Mutating a minibinder against YhjD

The target is the protein YhjD, or possibly one domain of it. Its binding site is a mostly helical surface, mixing hydrophobic and charged side chains, with an adjoining loop. The binder is a helical miniprotein of 65 residues. All structures and shifts in binding described here are computed predictions, unconfirmed by experiment.

Target sequence: MTRLSRIQLQMMEQAIFLPMVISILNRDLAHLKEHQPFKLNEPYIQLVTFTLKEAQKELYQLKQDLRKEKMKVQQIEHDEGFTTYLFVMDGYEEKHKYFNPRIRHRVEELLTYYFLHQEK

Starting binder: MSKEEAVQAYLLLRRYSFKFSQAKSEGEKRQLIKDMRKEFKRVYKEMGYEVDDEEFDRMVKFVES

The two are predicted to dock like this:
Amino acid sequence: MTRLSRIQLQMMEQAIFLPMVISILNRDLAHLKEHQPFKLNEPYIQLVTFTLKEAQKELYQLKQDLRKEKMKVQQIEHDEGFTTYLFVMDGYEEKHKYFNPRIRHRVEELLTYYFLHQEK
Amino acid sequence: MSKEEAVQAYLLLRRYSFKFSQAKSEGEKRQLIKDMRKEFKRVYKEMGYEVDDEEFDRMVKFVES
């Protein structure tokens, strides 16, 4: 049971997933340059570079919005199957447990969204 | 290759990168390489392309990193 509105829950979840997207994109950019896994890699390098910039901009805005709403999210437990987050807002806390494959799926959906909606 | 095709190929590579990070044994990693080759061949064929051995070897280096 949660006291958070749908919008607050969406903000908390984005605070979980967006840093993961950024971490992945940073690693991938370095590895694309180093290993060049495709026949023509520059389009992929440009795609990842622009997506990373967009995601970083959104994270900075999200962090401002979370601070204004006195909201924080913290990972408090992680094992092979599940990750537990503490959603904190203005003196109130809720634990939210996520199935790790679902987290991965959400991150992949977010990556797909950013890649297909960017303008070159 | 279209933008949508490039995104699909990249996301498939990402999926195997995740799977490699979770593999607990060399046996699992070898099975993942076999699965990865099969899936890239299928996806590329649907797009009208082939995956050559040198390209695939670099894909493996990417996901093992």
């Amino acid at each position: 049971m949660t006291r958070l509105s749908r919008i607050q829950l969406q903000m908390m979840e984005q605070a979980i997933f967006l840093p993961m997207v950024i971490s992945i994109l940073n690693r991938d950019l370095a590895h694309l340059k180093e290993h060049q896994p495709f026949k023509l890699n520059e389009p992929y390098i440009q795609l990842v570079t622009f997506t990373l910039k967009e995601a970083q901009k959104e994270l900075y805005q999200l962090k401002q919005d979370l601070r204004k709403e006195k909201m924080k999210v913290q990972q408090i437990e992680h094992d092979e199957g599940f990750t537990t987050y503490l959603f904190v807002m203005d003196g109130y806390e809720e634990k939210h447990k996520y199935f790790n494959p679902r987290i991965r799926h959400r991150v992949e959906e977010l990556l797909t969204y950013y890649f297909l909606h960017q303008e070159k | 290759m279209s933008k949508e095709e490039a995104v699909q190929a990249y996301l498939l590579l990402r999926r195997y990168s995740f799977k490699f990070s979770q593999a607990k044994s060399e046996g699992e990693k070898r099975q993942l390489i076999k699965d990865m080759r099969k899936e890239f061949k299928r996806v590329y064929k649907e797009m009208g392309y082939e995956v050559d051995d040198e390209e695939f070897d670099r894909m493996v280096k990417f996901v093992e990193s």

The binder's first helix lays Val7, Tyr10 and Leu11 against target Phe115, while its Tyr10 and Arg14 both engage target Asp28. Its third helix covers the target stretch from His31 to Lys39. Each variant is made from, and compared with, the best design so far, called the template.

Tyr10His ranks far lower than the starting template. Histidine keeps the hydrogen bond to target Asp28 and the contact with Phe115, but loses the tyrosine's contacts with target Tyr44 and Val48. The hydrogen bond alone is apparently insufficient, and the larger ring probably matters for filling this hydrophobic hollow.

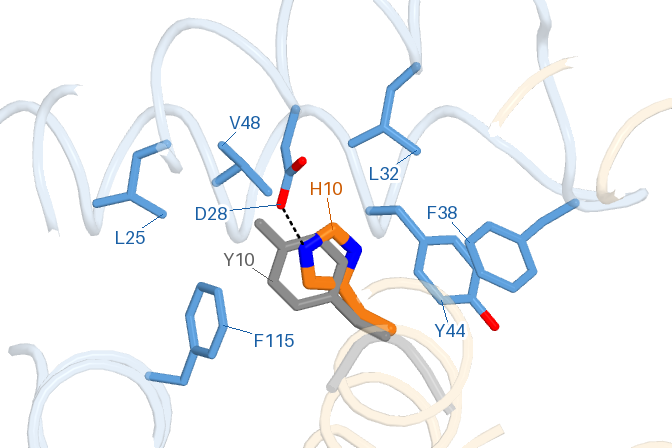
Tyr10His, with the old side chain in gray, the new one in orange, and target residues including Asp28, Tyr44, Val48 and Phe115 in blue. Throughout, dashed lines are the polar contacts of just the one model drawn; the text follows the consensus of the predictions, so the two can differ.

Leu11Tyr is expected to hurt binding. Leucine rests against target Thr112 and Phe115, whereas tyrosine only grazes Thr112. Its hydroxyl may be hard to accommodate on this largely nonpolar patch, keeping the ring from settling.

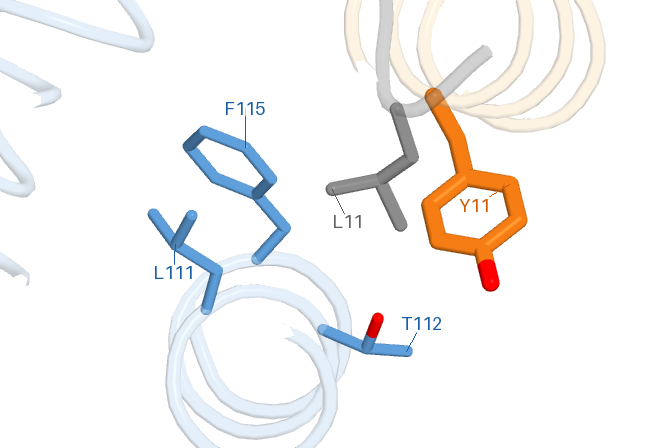
Leu11Tyr beside target Leu111, Thr112 and Phe115.

Lys61Thr is predicted to be tolerated, without gain, so the template stands. Both side chains touch target His35 from the third helix, which suggests that this contact needs neither lysine's length nor its charge.

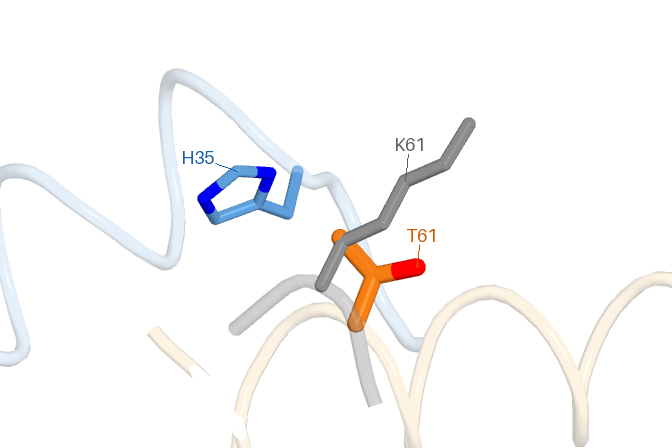
Lys61Thr next to target His35.

Arg14Ile is predicted to destabilize the complex. Arginine forms a salt bridge with target Asp28 and lies against Ile24, while isoleucine merely brushes these two and Leu111. Removing a positive charge near target Arg27 does not seem to repay the loss of the ion pair and the close fit.

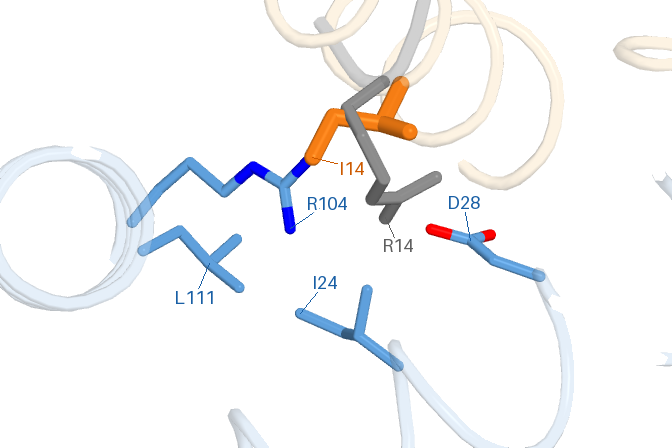
Arg14Ile among target Ile24, Asp28, Arg104 and Leu111.

Val7Leu ranks level with the template and is not kept. Valine contacts target Leu47 and Phe115, and leucine retains only Phe115. Further along the helix, binder Arg14 gains target Leu111, and binder Phe18 trades target Arg104 for Glu108, so small gains and losses may cancel.

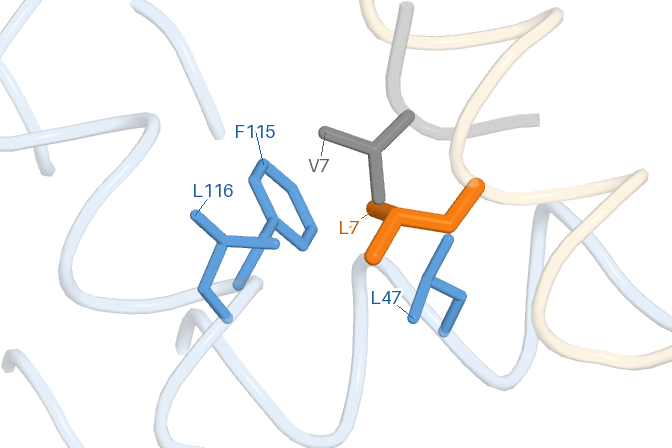
Val7Leu with target Leu47, Phe115 and Leu116.

Leu11Phe leaves predicted binding about the same, and leucine stays. Phenylalanine preserves the contacts with target Thr112 and Phe115 and adds Leu111, although binder Lys24 loses its salt bridge to target Glu80. Since an aromatic ring fits here, the hydroxyl is the likelier cause of tyrosine's trouble.

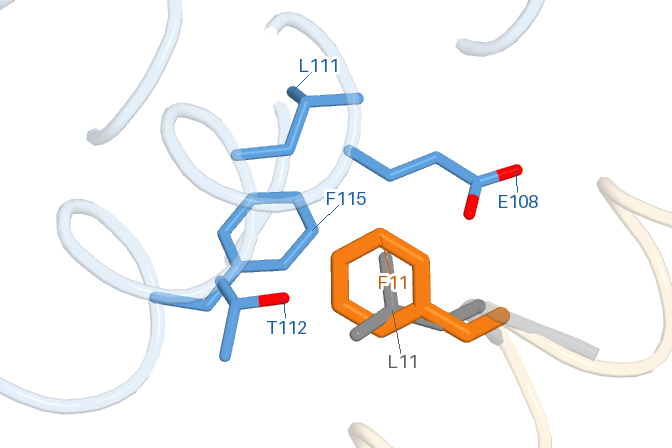
Leu11Phe against target Glu108, Leu111, Thr112 and Phe115.

Ala6His is predicted to stabilize the complex, and this variant becomes the template. Alanine, early in the first helix, reaches only target Tyr44. Histidine keeps that contact, adds a hydrogen bond to the same residue and extends to target Pro43. The larger side chain plausibly covers surface that a methyl group leaves open.

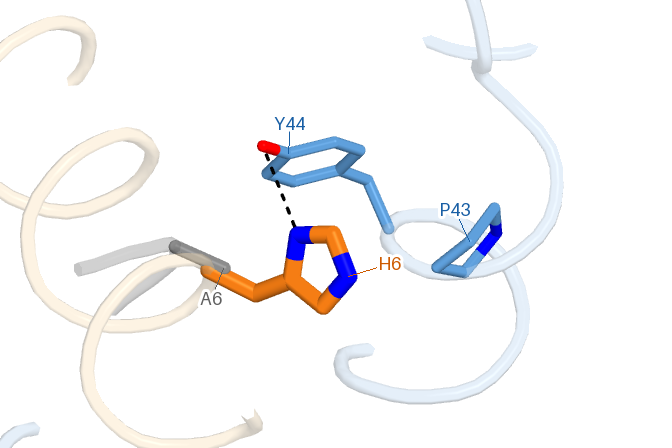
Ala6His beside target Pro43 and Tyr44.

Phe18Tyr is expected neither to help nor to hurt, and is not carried forward. In the new template, this first-helix phenylalanine has no consistent partner, whereas tyrosine leans on target Arg104 and hydrogen-bonds to it. That bond may be worth little in competition with water, and binder Lys3 also loses contact with target Gln118.

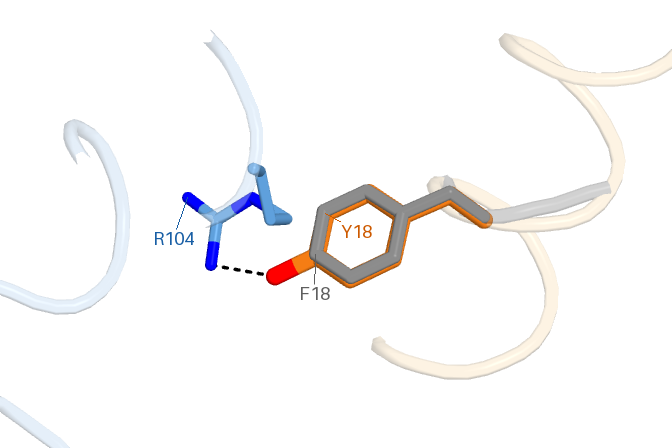
Phe18Tyr near target Arg104.

His6Ile ranks about the same as the template, which keeps its histidine. Isoleucine gives up the hydrogen bond to target Tyr44 but still covers both Pro43 and Tyr44. This points to packing as the main benefit over alanine, although a new hydrogen bond from binder Arg58 to the backbone of target Phe38 could be compensating.

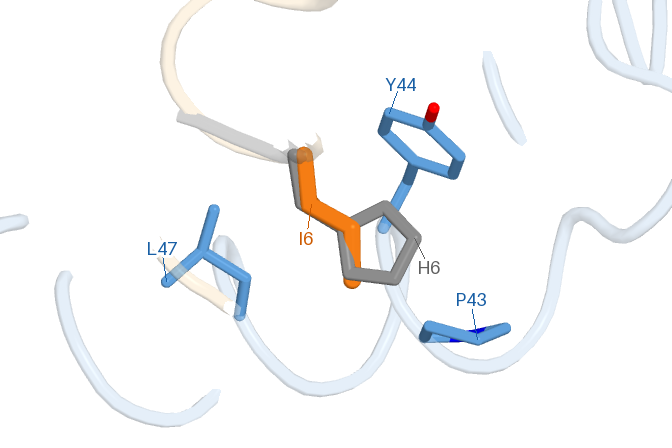
His6Ile with target Pro43, Tyr44 and Leu47.

Asp52Val is predicted to be neutral, leaving the template unchanged. The aspartate, in a binder loop, pairs with target Lys39, while valine makes no lasting contact. This salt bridge appears to contribute little, as is common for ion pairs exposed to solvent.

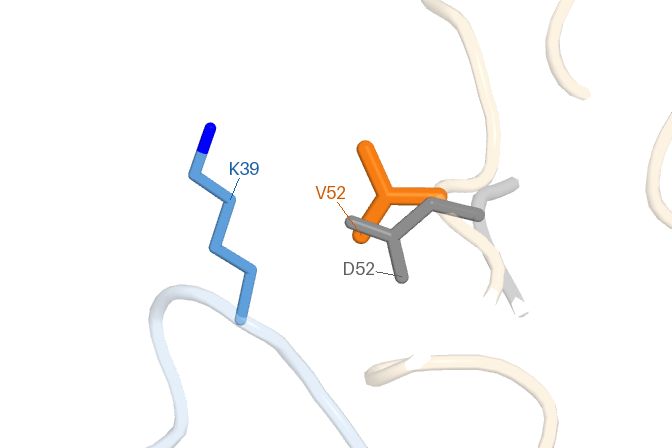
Asp52Val near target Lys39.

Leu13Met is predicted to be tolerated but offers no advantage, so leucine remains. Both residues reach from the first helix to Pro37 and Phe38 in the target loop. A flexible hydrophobic chain of similar size seems to do the same job.

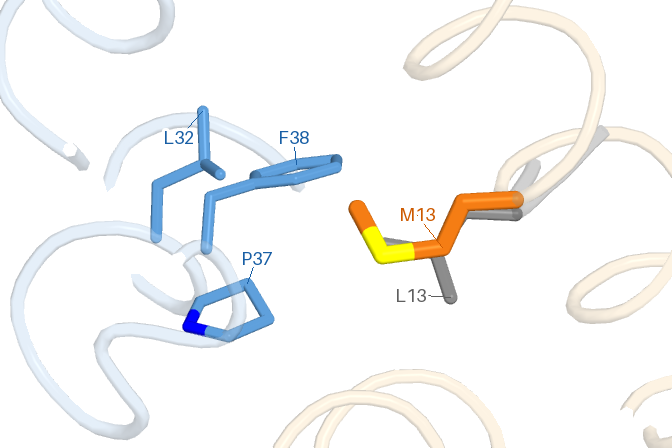
Leu13Met facing target Leu32, Pro37 and Phe38.

Leu13Val is predicted to diminish binding. The shorter, branched valine holds on to target Phe38 but no longer meets Pro37. Elsewhere, binder Ser65 moves its hydrogen bond from target His35 to His31, and binder Lys3 slips off target Gln118. Taken with methionine, this suggests that position 13 needs enough length to span both loop residues.

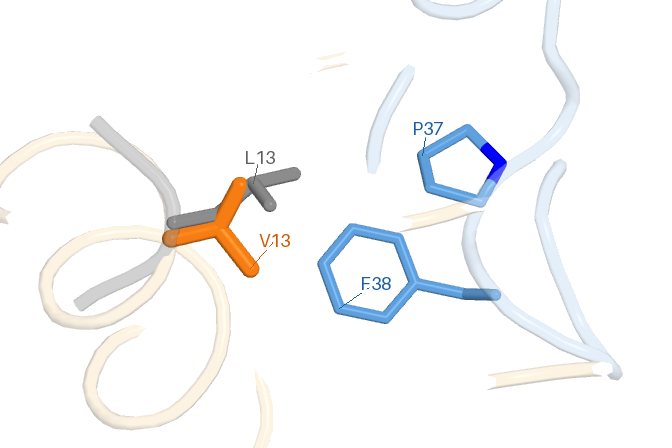
Leu13Val facing target Pro37 and Phe38.

Arg14Ile, now made in the template carrying His6, again ranks lower. The salt bridge to target Asp28 and the contact with Ile24 disappear, leaving only glancing contacts with Asp28 and Leu111. New hydrogen bonds from binder Ser17 to target Arg27, and from binder Arg58 to the target Phe38 backbone, apparently cannot make up the difference.

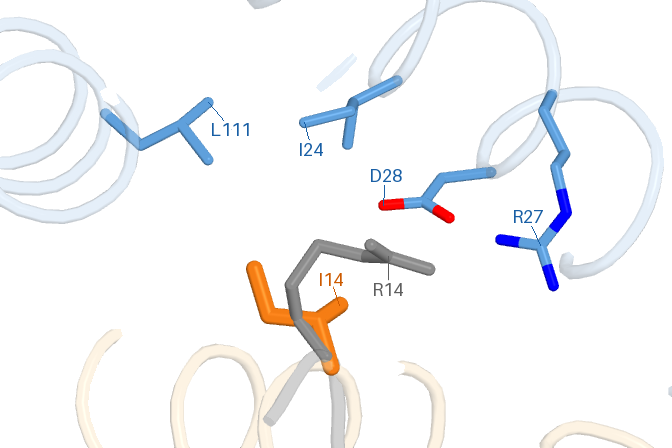
Arg14Ile among target Ile24, Arg27, Asp28 and Leu111.

Tyr10Arg is predicted to be severely damaging. The binder adopts a different pose, in which arginine lies against target Pro43, Gln46, Leu47 and Phe50 and hydrogen-bonds to Gln46. None of the tyrosine's partners is retained. Although arginine could in principle pair with target Asp28, a flexible charged chain is probably a poor substitute for a ring among hydrophobic neighbours.

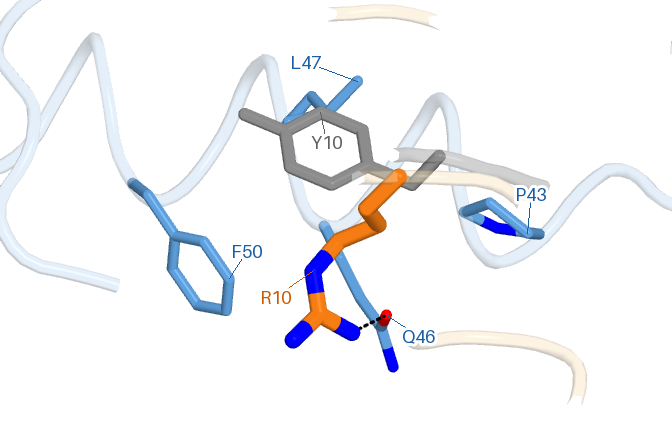
Tyr10Arg, with the old binder laid onto the new pose, beside target Pro43, Gln46, Leu47 and Phe50.

Lys3Arg is predicted to boost binding and joins His6 in the template. Near the binder's N terminus, lysine touches target Gln118 and hydrogen-bonds to its backbone. Arginine bonds to the backbone of target Phe115 instead, while binder Val7 loses contact with target Leu116. The guanidinium group may offer better hydrogen-bond geometry, but the contacts alone do not explain the gain.

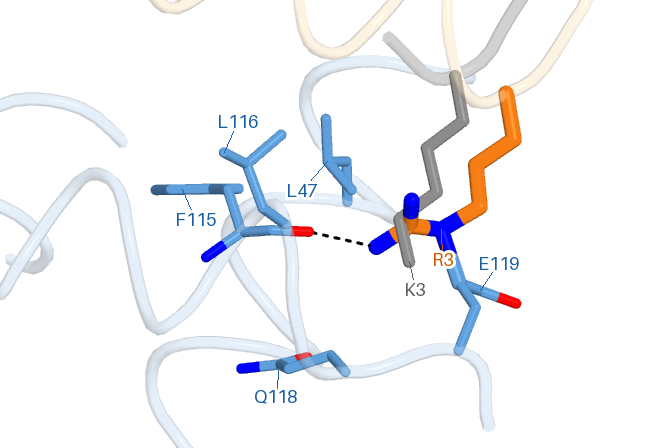
Lys3Arg with target Leu47, Phe115, Leu116, Gln118 and Glu119.

Arg58Phe is expected to hurt binding greatly. From the third helix, arginine runs along target Gln36 and Pro37 and donates a hydrogen bond to the Gln36 backbone. Phenylalanine has no side-chain donor and keeps only Pro37. Distant contacts shift too: binder Arg3 and Gln22 lose their hydrogen bonds to target Phe115 and Arg104, respectively, though binder Arg14 gains a salt bridge to target Glu108. Releasing the loop may therefore disturb the fit across the interface.

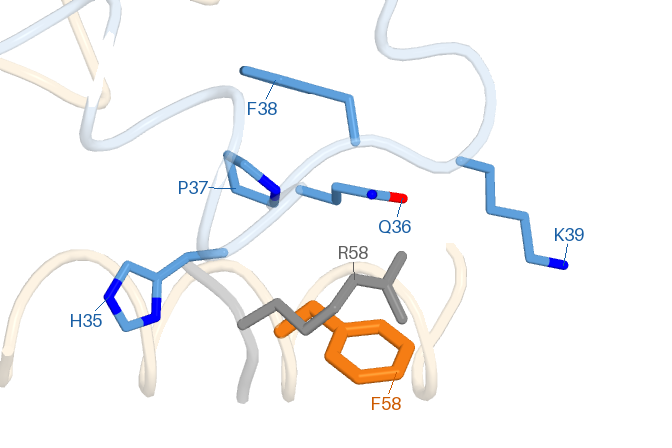
Arg58Phe along the target stretch from His35 to Lys39.

The best design overall is Lys3Arg/Ala6His, which ranks far higher than the starting binder and has a confidently predicted interface.

Final binder: MSREEHVQAYLLLRRYSFKFSQAKSEGEKRQLIKDMRKEFKRVYKEMGYEVDDEEFDRMVKFVES

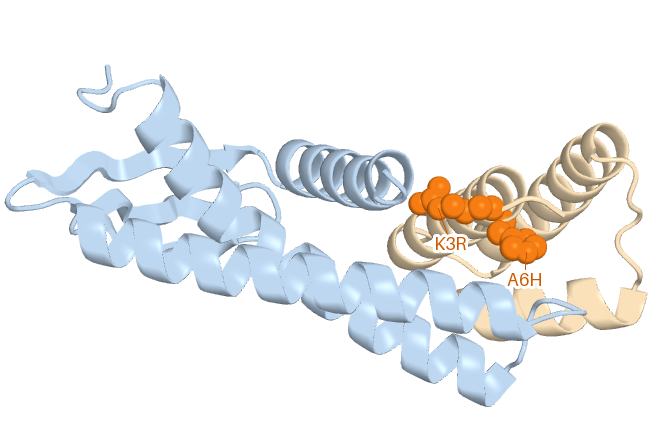
The whole final complex, with the target in pale blue, the binder in pale orange, and the Lys3Arg/Ala6His side chains as orange spheres.

Against this site, the predictions favor a binder that grips both the helical surface around target Asp28 and the neighbouring loop. On the helical side, they favor tyrosine at binder position 10, combining a hydrogen bond to Asp28 with hydrophobic contact, and arginine at 14 for the salt bridge. At the loop, they favor arginine at 58 to engage the target backbone, and leucine or methionine at 13 to span target Pro37 and Phe38. Further predicted gains come from arginine at 3 and from a side chain at 6, histidine or isoleucine, large enough to cover target Pro43 and Tyr44.

Binder positions 7 and 11 accept modest hydrophobic substitutions, and 18, 52 and 61 are indifferent to the mutations tried. The predictions argue against histidine or arginine at 10, tyrosine at 11, a short side chain at 13, and hydrophobic replacements for the arginines at 14 and 58.